User: The target is a HicA family toxin from a type II toxin-antitoxin system: MSKLTIISSKEMVAILKRLGFDEIRQTGSHKFFSRQDGRNTVLPMHSKDLKRGLIKAILKDIGISDEEYEIMRKD

The starting antibody Fv is: VH: QVQLVQSGAEVKKPGSSVKVSCKASGGSFSKSTIHWVRQAPGQGLEYLGYINVNIGYTNYNEKFKGRVTITADKSTSTAYMELSSLRSEDTAVYYCARREHIRGGYETYYWGQGTMVTVSS VL: DVVMTQSPLSLPVTLGQPASISCRSSQSLLLGNGYNYLYWFQQRPGQSPRRLIYKASNRDSGVPDRFSGSGSGTDFTLKISRVEAEDVGVYYCMQALHPPSTFGQGTKLEIK

Predicted starting complex, target first:
Amino acid sequence: MSKLTIISSKEMVAILKRLGFDEIRQTGSHKFFSRQDGRNTVLPMHSKDLKRGLIKAILKDIGISDEEYEIMRKD
Amino acid sequence: QVQLVQSGAEVKKPGSSVKVSCKASGGSFSKSTIHWVRQAPGQGLEYLGYINVNIGYTNYNEKFKGRVTITADKSTSTAYMELSSLRSEDTAVYYCARREHIRGGYETYYWGQGTMVTVSS
Amino acid sequence: DVVMTQSPLSLPVTLGQPASISCRSSQSLLLGNGYNYLYWFQQRPGQSPRRLIYKASNRDSGVPDRFSGSGSGTDFTLKISRVEAEDVGVYYCMQALHPPSTFGQGTKLEIK
Repeated sequence: MSKLTIISSKEMVAILKRLGFDEIRQTGSHKFFSRQDGRNTVLPMHSKDLKRGLIKAILKDIGISDEEYEIMRKD
Repeated sequence: QVQLVQSGAEVKKPGSSVKVSCKASGGSFSKSTIHWVRQAPGQGLEYLGYINVNIGYTNYNEKFKGRVTITADKSTSTAYMELSSLRSEDTAVYYCARREHIRGGYETYYWGQGTMVTVSS
Repeated sequence: DVVMTQSPLSLPVTLGQPASISCRSSQSLLLGNGYNYLYWFQQRPGQSPRRLIYKASNRDSGVPDRFSGSGSGTDFTLKISRVEAEDVGVYYCMQALHPPSTFGQGTKLEIK
């Protein structure tokens, strides 16, 4: 069972920005984020509660641990 | 092991275009960015732009606005840089470089061997 | 564009002596994650550039420990504790935080 705290799309955008990811485009309800080092991820917008599986996939894309995520989501 | 092999030297006339290729082997091409840098004879390094291979996003140095196009072909693991409306001051060695993020803040950064482009009448 | 300013531009050094190269950025290279996106490259005569230092202070694999990087924000330094003959070449700093990436002018290191 995942221990990841559920957050909104808006809160995930804030985390991505703090990690230096830029929003580079939006296709439909999905925003694409990228860094010059080759990392990218995609995030569905307007979700009050991102599914834990999606949060985990984004963390893998951006290369941070569950522990780092729990620290970063707290402001 | 990661290697970048660039296409051979070119001699071009003013007003024409050049397209330099950069073939990658080893590593994961789709997880990387390919950067293009040039060096005029006796001069320093000058950045042209990059492509995020996976998503096709490009970002160019404004100095080259409208003259540079960077592309990538995942199926051949090859990136391309095309510079149009060539001038004599575009004479330089053109390098590709491959950047990829690794865990723990570490990243890789490898350079191709360079491609000499000479622009003369 | 972020301007990267190196000094000195020419650095003659006696073999075995230390060398120091300064790099100043027109904007901070420190991101909220604590990393400085400042890189050092070495270009030996007739060769492609080679990365020495990534994120201001981390030596790349295979780089001798006589090379060290330091600094934060806008002011950075590359040091060579004891210069060897193989260190001859041009050294560049580069920022990779603010697109487009930009290089300093280069510092030519020579053995005198």

How does it sit?

Reply: All structures and outcomes here are computed, not measured. With each chain numbered sequentially, the interface centres on target Q36, surrounded by heavy-chain T33, Y50 and R99 and light-chain A96, P99 and S101. Heavy-chain H101 lies against target D37 and R39, and CDR-H2 covers strand residues I24, S34 and N40. Light-chain L31 reaches target L19 and G20.

User: What does heavy-chain T33N do?

Reply: T33 rests against target Q36 and hydrogen-bonds to its backbone. Predicted affinity is lower with asparagine. The mutant cannot be placed reliably, so crowding by the longer side chain is only a guess.

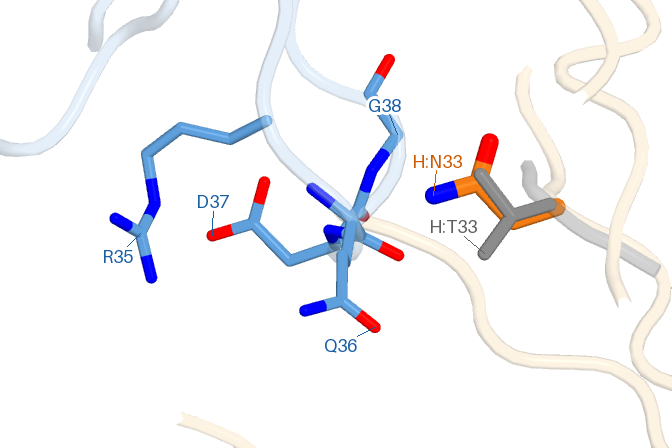
Heavy-chain T33N overlaid on the parent's pose near target Q36, with the old side chain gray, the new orange and target residues blue. Each close-up shows one of several predicted models, with close polar atoms joined by dashes; the discussion ignores those that don't recur across predictions.

User: And heavy-chain R99S + light-chain S101P?

Reply: R99 contacts target Q36 and D37, close to the like-charged R35, while S101 hydrogen-bonds to Q36. The pair is predicted to be severely damaging. No dependable pose emerges; proline lacks serine's hydroxyl, but either mutation could be responsible.

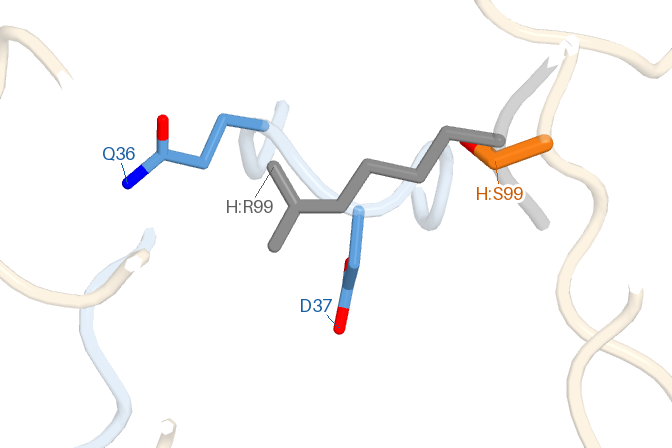
Heavy-chain R99S beside target Q36 and D37.

User: What about heavy-chain H101K?

Reply: H101 makes a backbone hydrogen bond with target D37 and leans on R39. Predicted affinity is far lower. The mutant's placement is uncertain, though lysine's charge might be unwelcome beside R39.

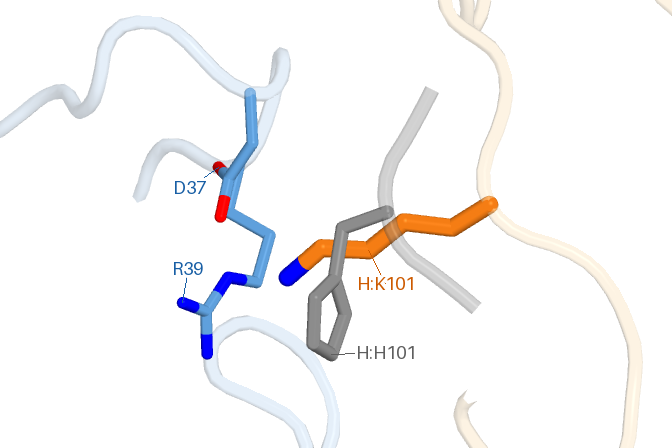
Heavy-chain H101K overlaid on the parent's pose, with target D37 and R39.

User: How does light-chain N33D fare?

Reply: N33 only grazes target R18 and L19. Predicted affinity is much higher, and this mutant becomes the parent. D33 merely brushes L19, so contacts don't explain the gain; longer-range attraction to target R18 is one possibility.

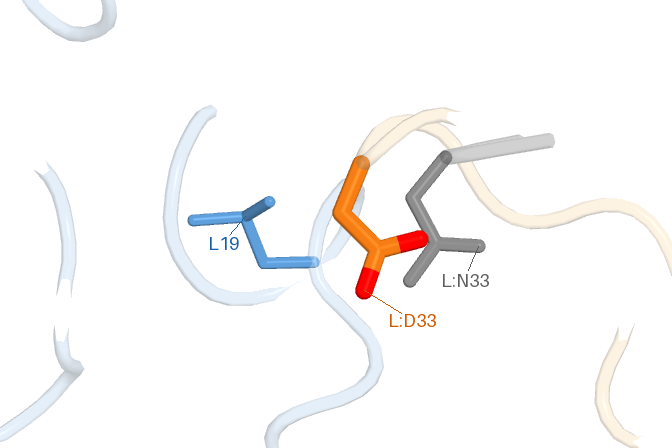
Light-chain N33D near target L19.

User: What happens with heavy-chain I55V + light-chain G32A?

Reply: I55 sits against target I24 and N40, and G32 shares a backbone hydrogen bond with target R18. The combination is predicted to be advantageous and is carried forward. V55 keeps both contacts, A32 now lies against R18, and heavy-chain N52 gains a bond to the backbone of target R35. A closer fit may contribute, though neither mutation can be credited alone.

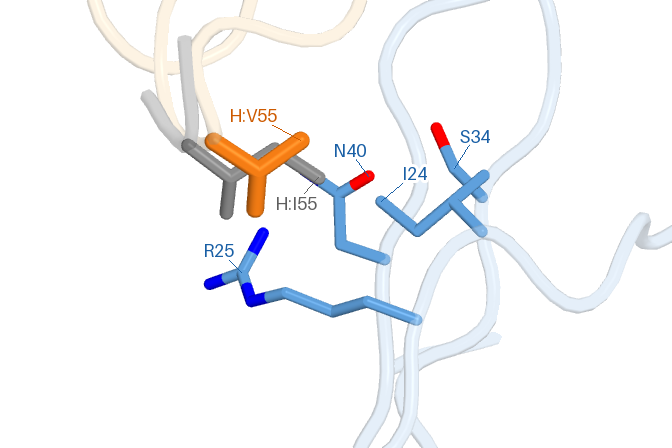
Heavy-chain I55V among target I24, R25, S34 and N40.

User: And heavy-chain Y50T+E100N?

Reply: Y50 flanks target Q36, whereas E100 hardly reaches D37. This mutant has much lower predicted affinity. T50 scarcely meets Q36, N100 stays marginal, and light-chain A96 and S101 lose their bonds to Q36. Removing the ring may loosen that pocket, although the lost charge could also matter.

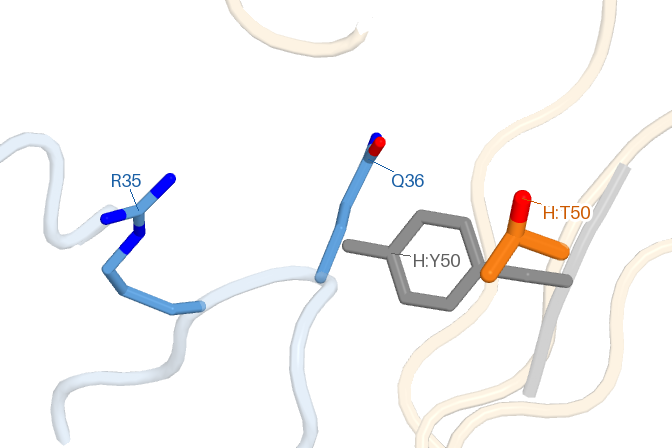
Heavy-chain Y50T beside target R35 and Q36.

User: What does heavy-chain E107R do?

Reply: E107 has only glancing contact with target D37. Reversing its charge is predicted to be very damaging. There is no trustworthy pose to inspect, but added positive charge may suit this arginine-rich surface poorly.

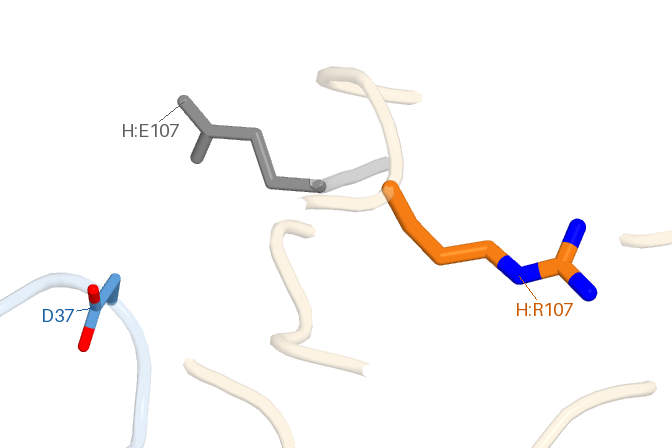
Heavy-chain E107R overlaid on the parent's pose near target D37.

User: How about heavy-chain T33A + light-chain P99N?

Reply: T33 bonds to the backbone of target Q36, a residue P99 only skims in this parent. Predicted affinity is higher, so both mutations stay. N99 hydrogen-bonds to target D22 and Q36, A33 makes little contact, and heavy-chain H35 meets Q36, though light-chain A96 loses its bond there. The new amide, the extra room or both could help.

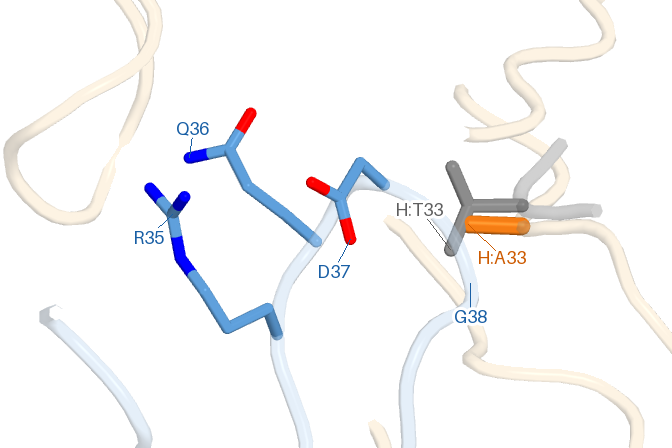
Heavy-chain T33A beside target Q36, D37 and G38.

User: What about light-chain A32Y?

Reply: A32 touches target R18. Tyrosine is predicted to be tolerated, with no clear gain, so alanine stays. Y32 keeps R18, reaches target M72 and hydrogen-bonds to D75, suggesting that extra contacts at this edge add little.

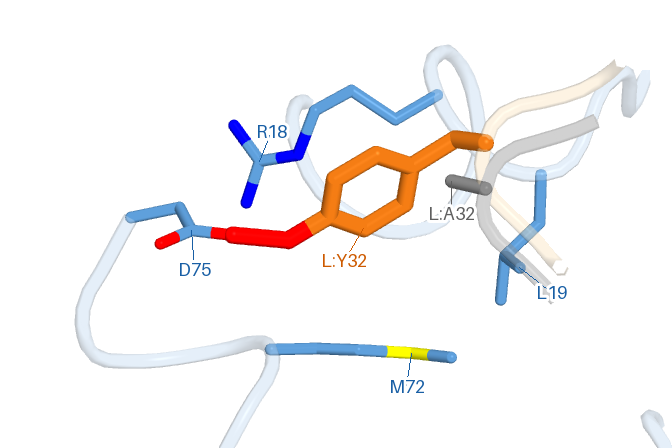
Light-chain A32Y with target R18, M72 and D75.

User: And light-chain L31F+N99Y?

Reply: L31 rests on target L19, and N99 bonds to D22 and Q36. Predicted affinity falls sharply. F31 spreads over target R18, L19 and G20, but Y99 makes neither bond, and heavy-chain R99 and light-chain S101 lose theirs to Q36. Disruption of that polar network is a likely cause, though F31 may share the blame.

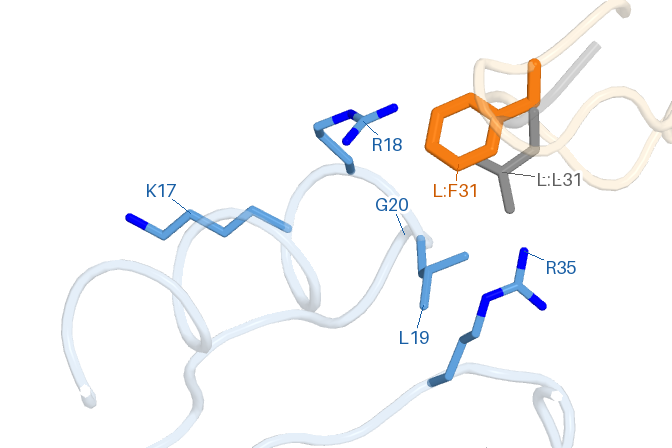
Light-chain L31F near target R18, L19 and G20.

User: How does heavy-chain Y57L + light-chain A32R compare?

Reply: Y57 contacts target I24, and A32 contacts R18. Together the mutations are predicted to be highly damaging. Both contacts persist and R32 forms a salt bridge with target D75, but heavy-chain V55 loses its hold on I24 and R25. A shifted CDR-H2 or the added positive charge may be at fault.

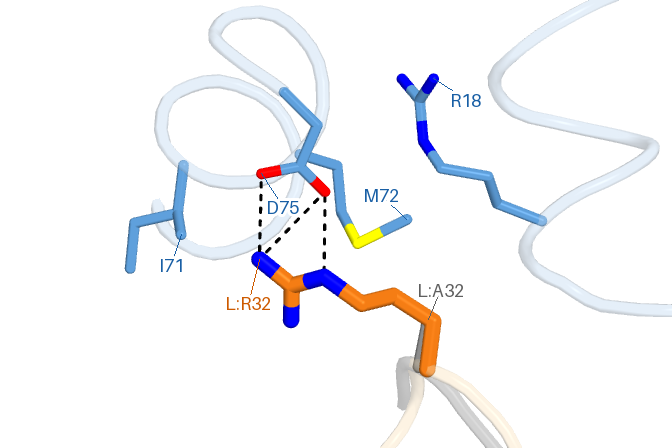
Light-chain A32R with target R18, M72 and D75.

User: What happens with heavy-chain H101Q + light-chain L31E?

Reply: H101 lies along target D37 and R39, and L31 against L19. Predicted affinity is far below the parent's. Those contacts survive, and E31 adds a bond to the backbone of target G20, so contacts offer no explanation. Placing a carboxylate against leucine, or losing histidine's ring, might be costly.

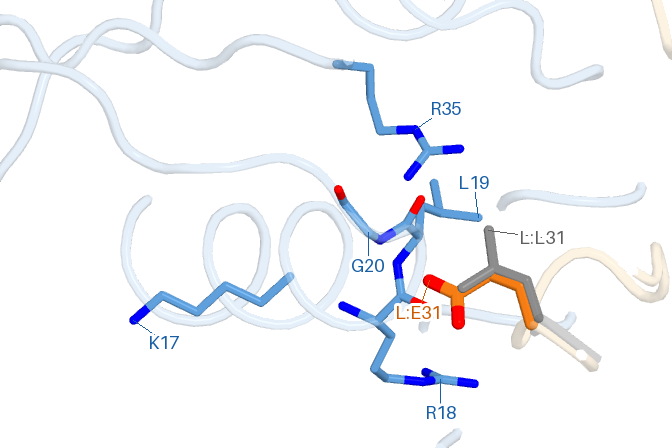
Light-chain L31E near target L19 and G20.

User: And heavy-chain V55P?

Reply: V55 touches target I24 and N40, and its backbone bonds to R25. Proline lowers predicted affinity. Of those contacts only N40 remains, and heavy-chain N54 loses its side-chain hold there. Proline's rigid ring and missing backbone NH probably fit this strand poorly.

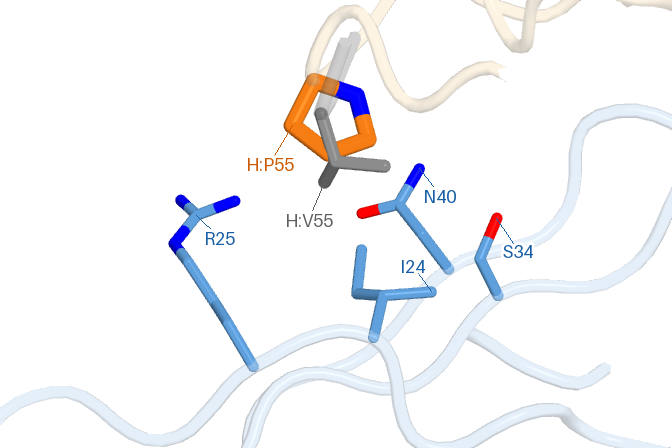
Heavy-chain V55P among target I24, R25 and N40.

User: What does heavy-chain N54Q do?

Reply: N54 nestles against target N40 and hydrogen-bonds to it. Predicted affinity is essentially unchanged, and the parent is kept. Q54 still bonds to N40, so either amide seems to serve.

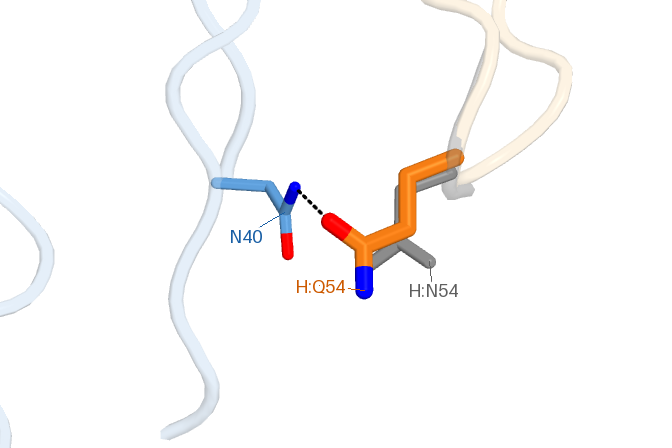
Heavy-chain N54Q beside target N40.

User: How about heavy-chain N52D + light-chain H98L?

Reply: N52 contacts target S34 and G38 and bonds to the backbones of R35, G38 and R39; H98 just grazes Q36. The pair is predicted to be tolerated, without displacing the parent. D52 bonds to S34 and N40 instead, perhaps an even trade, while L98 remains peripheral.

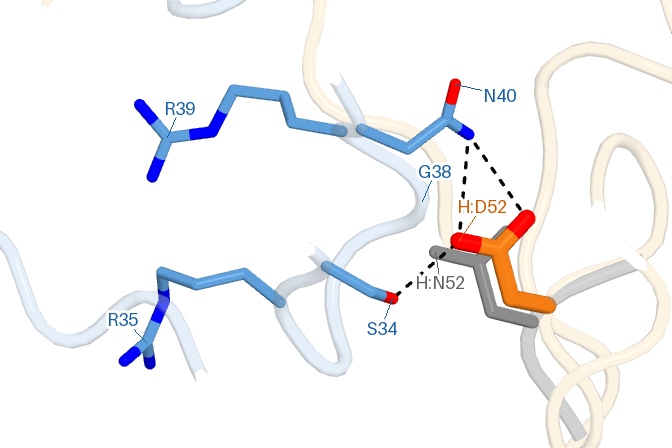
Heavy-chain N52D among target S34, G38 and N40.

User: Which design ranks highest overall?

Reply: The one with heavy-chain T33A+I55V and light-chain G32A+N33D+P99N. Its interface is confidently modelled, and its predicted affinity is far higher than the starting design's.

Its sequence is: VH: QVQLVQSGAEVKKPGSSVKVSCKASGGSFSKSAIHWVRQAPGQGLEYLGYINVNVGYTNYNEKFKGRVTITADKSTSTAYMELSSLRSEDTAVYYCARREHIRGGYETYYWGQGTMVTVSS VL: DVVMTQSPLSLPVTLGQPASISCRSSQSLLLADGYNYLYWFQQRPGQSPRRLIYKASNRDSGVPDRFSGSGSGTDFTLKISRVEAEDVGVYYCMQALHNPSTFGQGTKLEIK

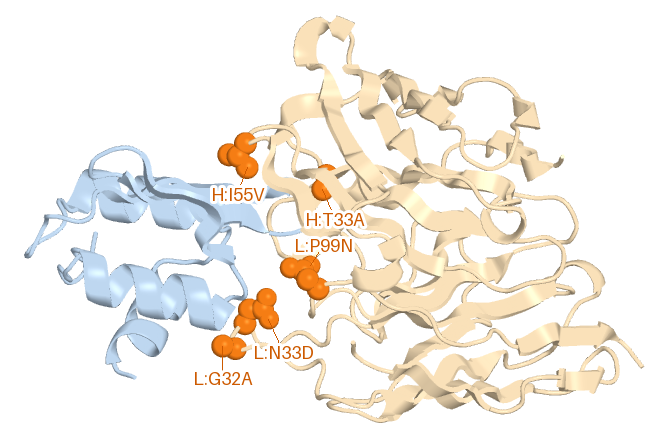
The whole complex, with the target pale blue, the binder pale orange and side chains differing from the start as orange spheres.

User: What does this target want from a binder?

Reply: The predictions favor enclosing target Q36 with hydrogen-bonding side chains, heavy-chain H35 and R99 and light-chain N99 and S101, backed by the ring of heavy-chain Y50. Around that core, they favor heavy-chain H101 against target D37 and R39, and polar groups at heavy-chain 52 and 54. Hydrophobic contact comes from heavy-chain V55 and Y57 on target I24 and light-chain L31 on L19. A small residue suits heavy-chain 33, and acidic ones suit light-chain 33 and heavy-chain 107.

They disfavor asparagine at heavy-chain 33, proline at 55, lysine at 101 and arginine at 107. Paired mutations also argue, less directly, against removing or crowding the partners of target Q36.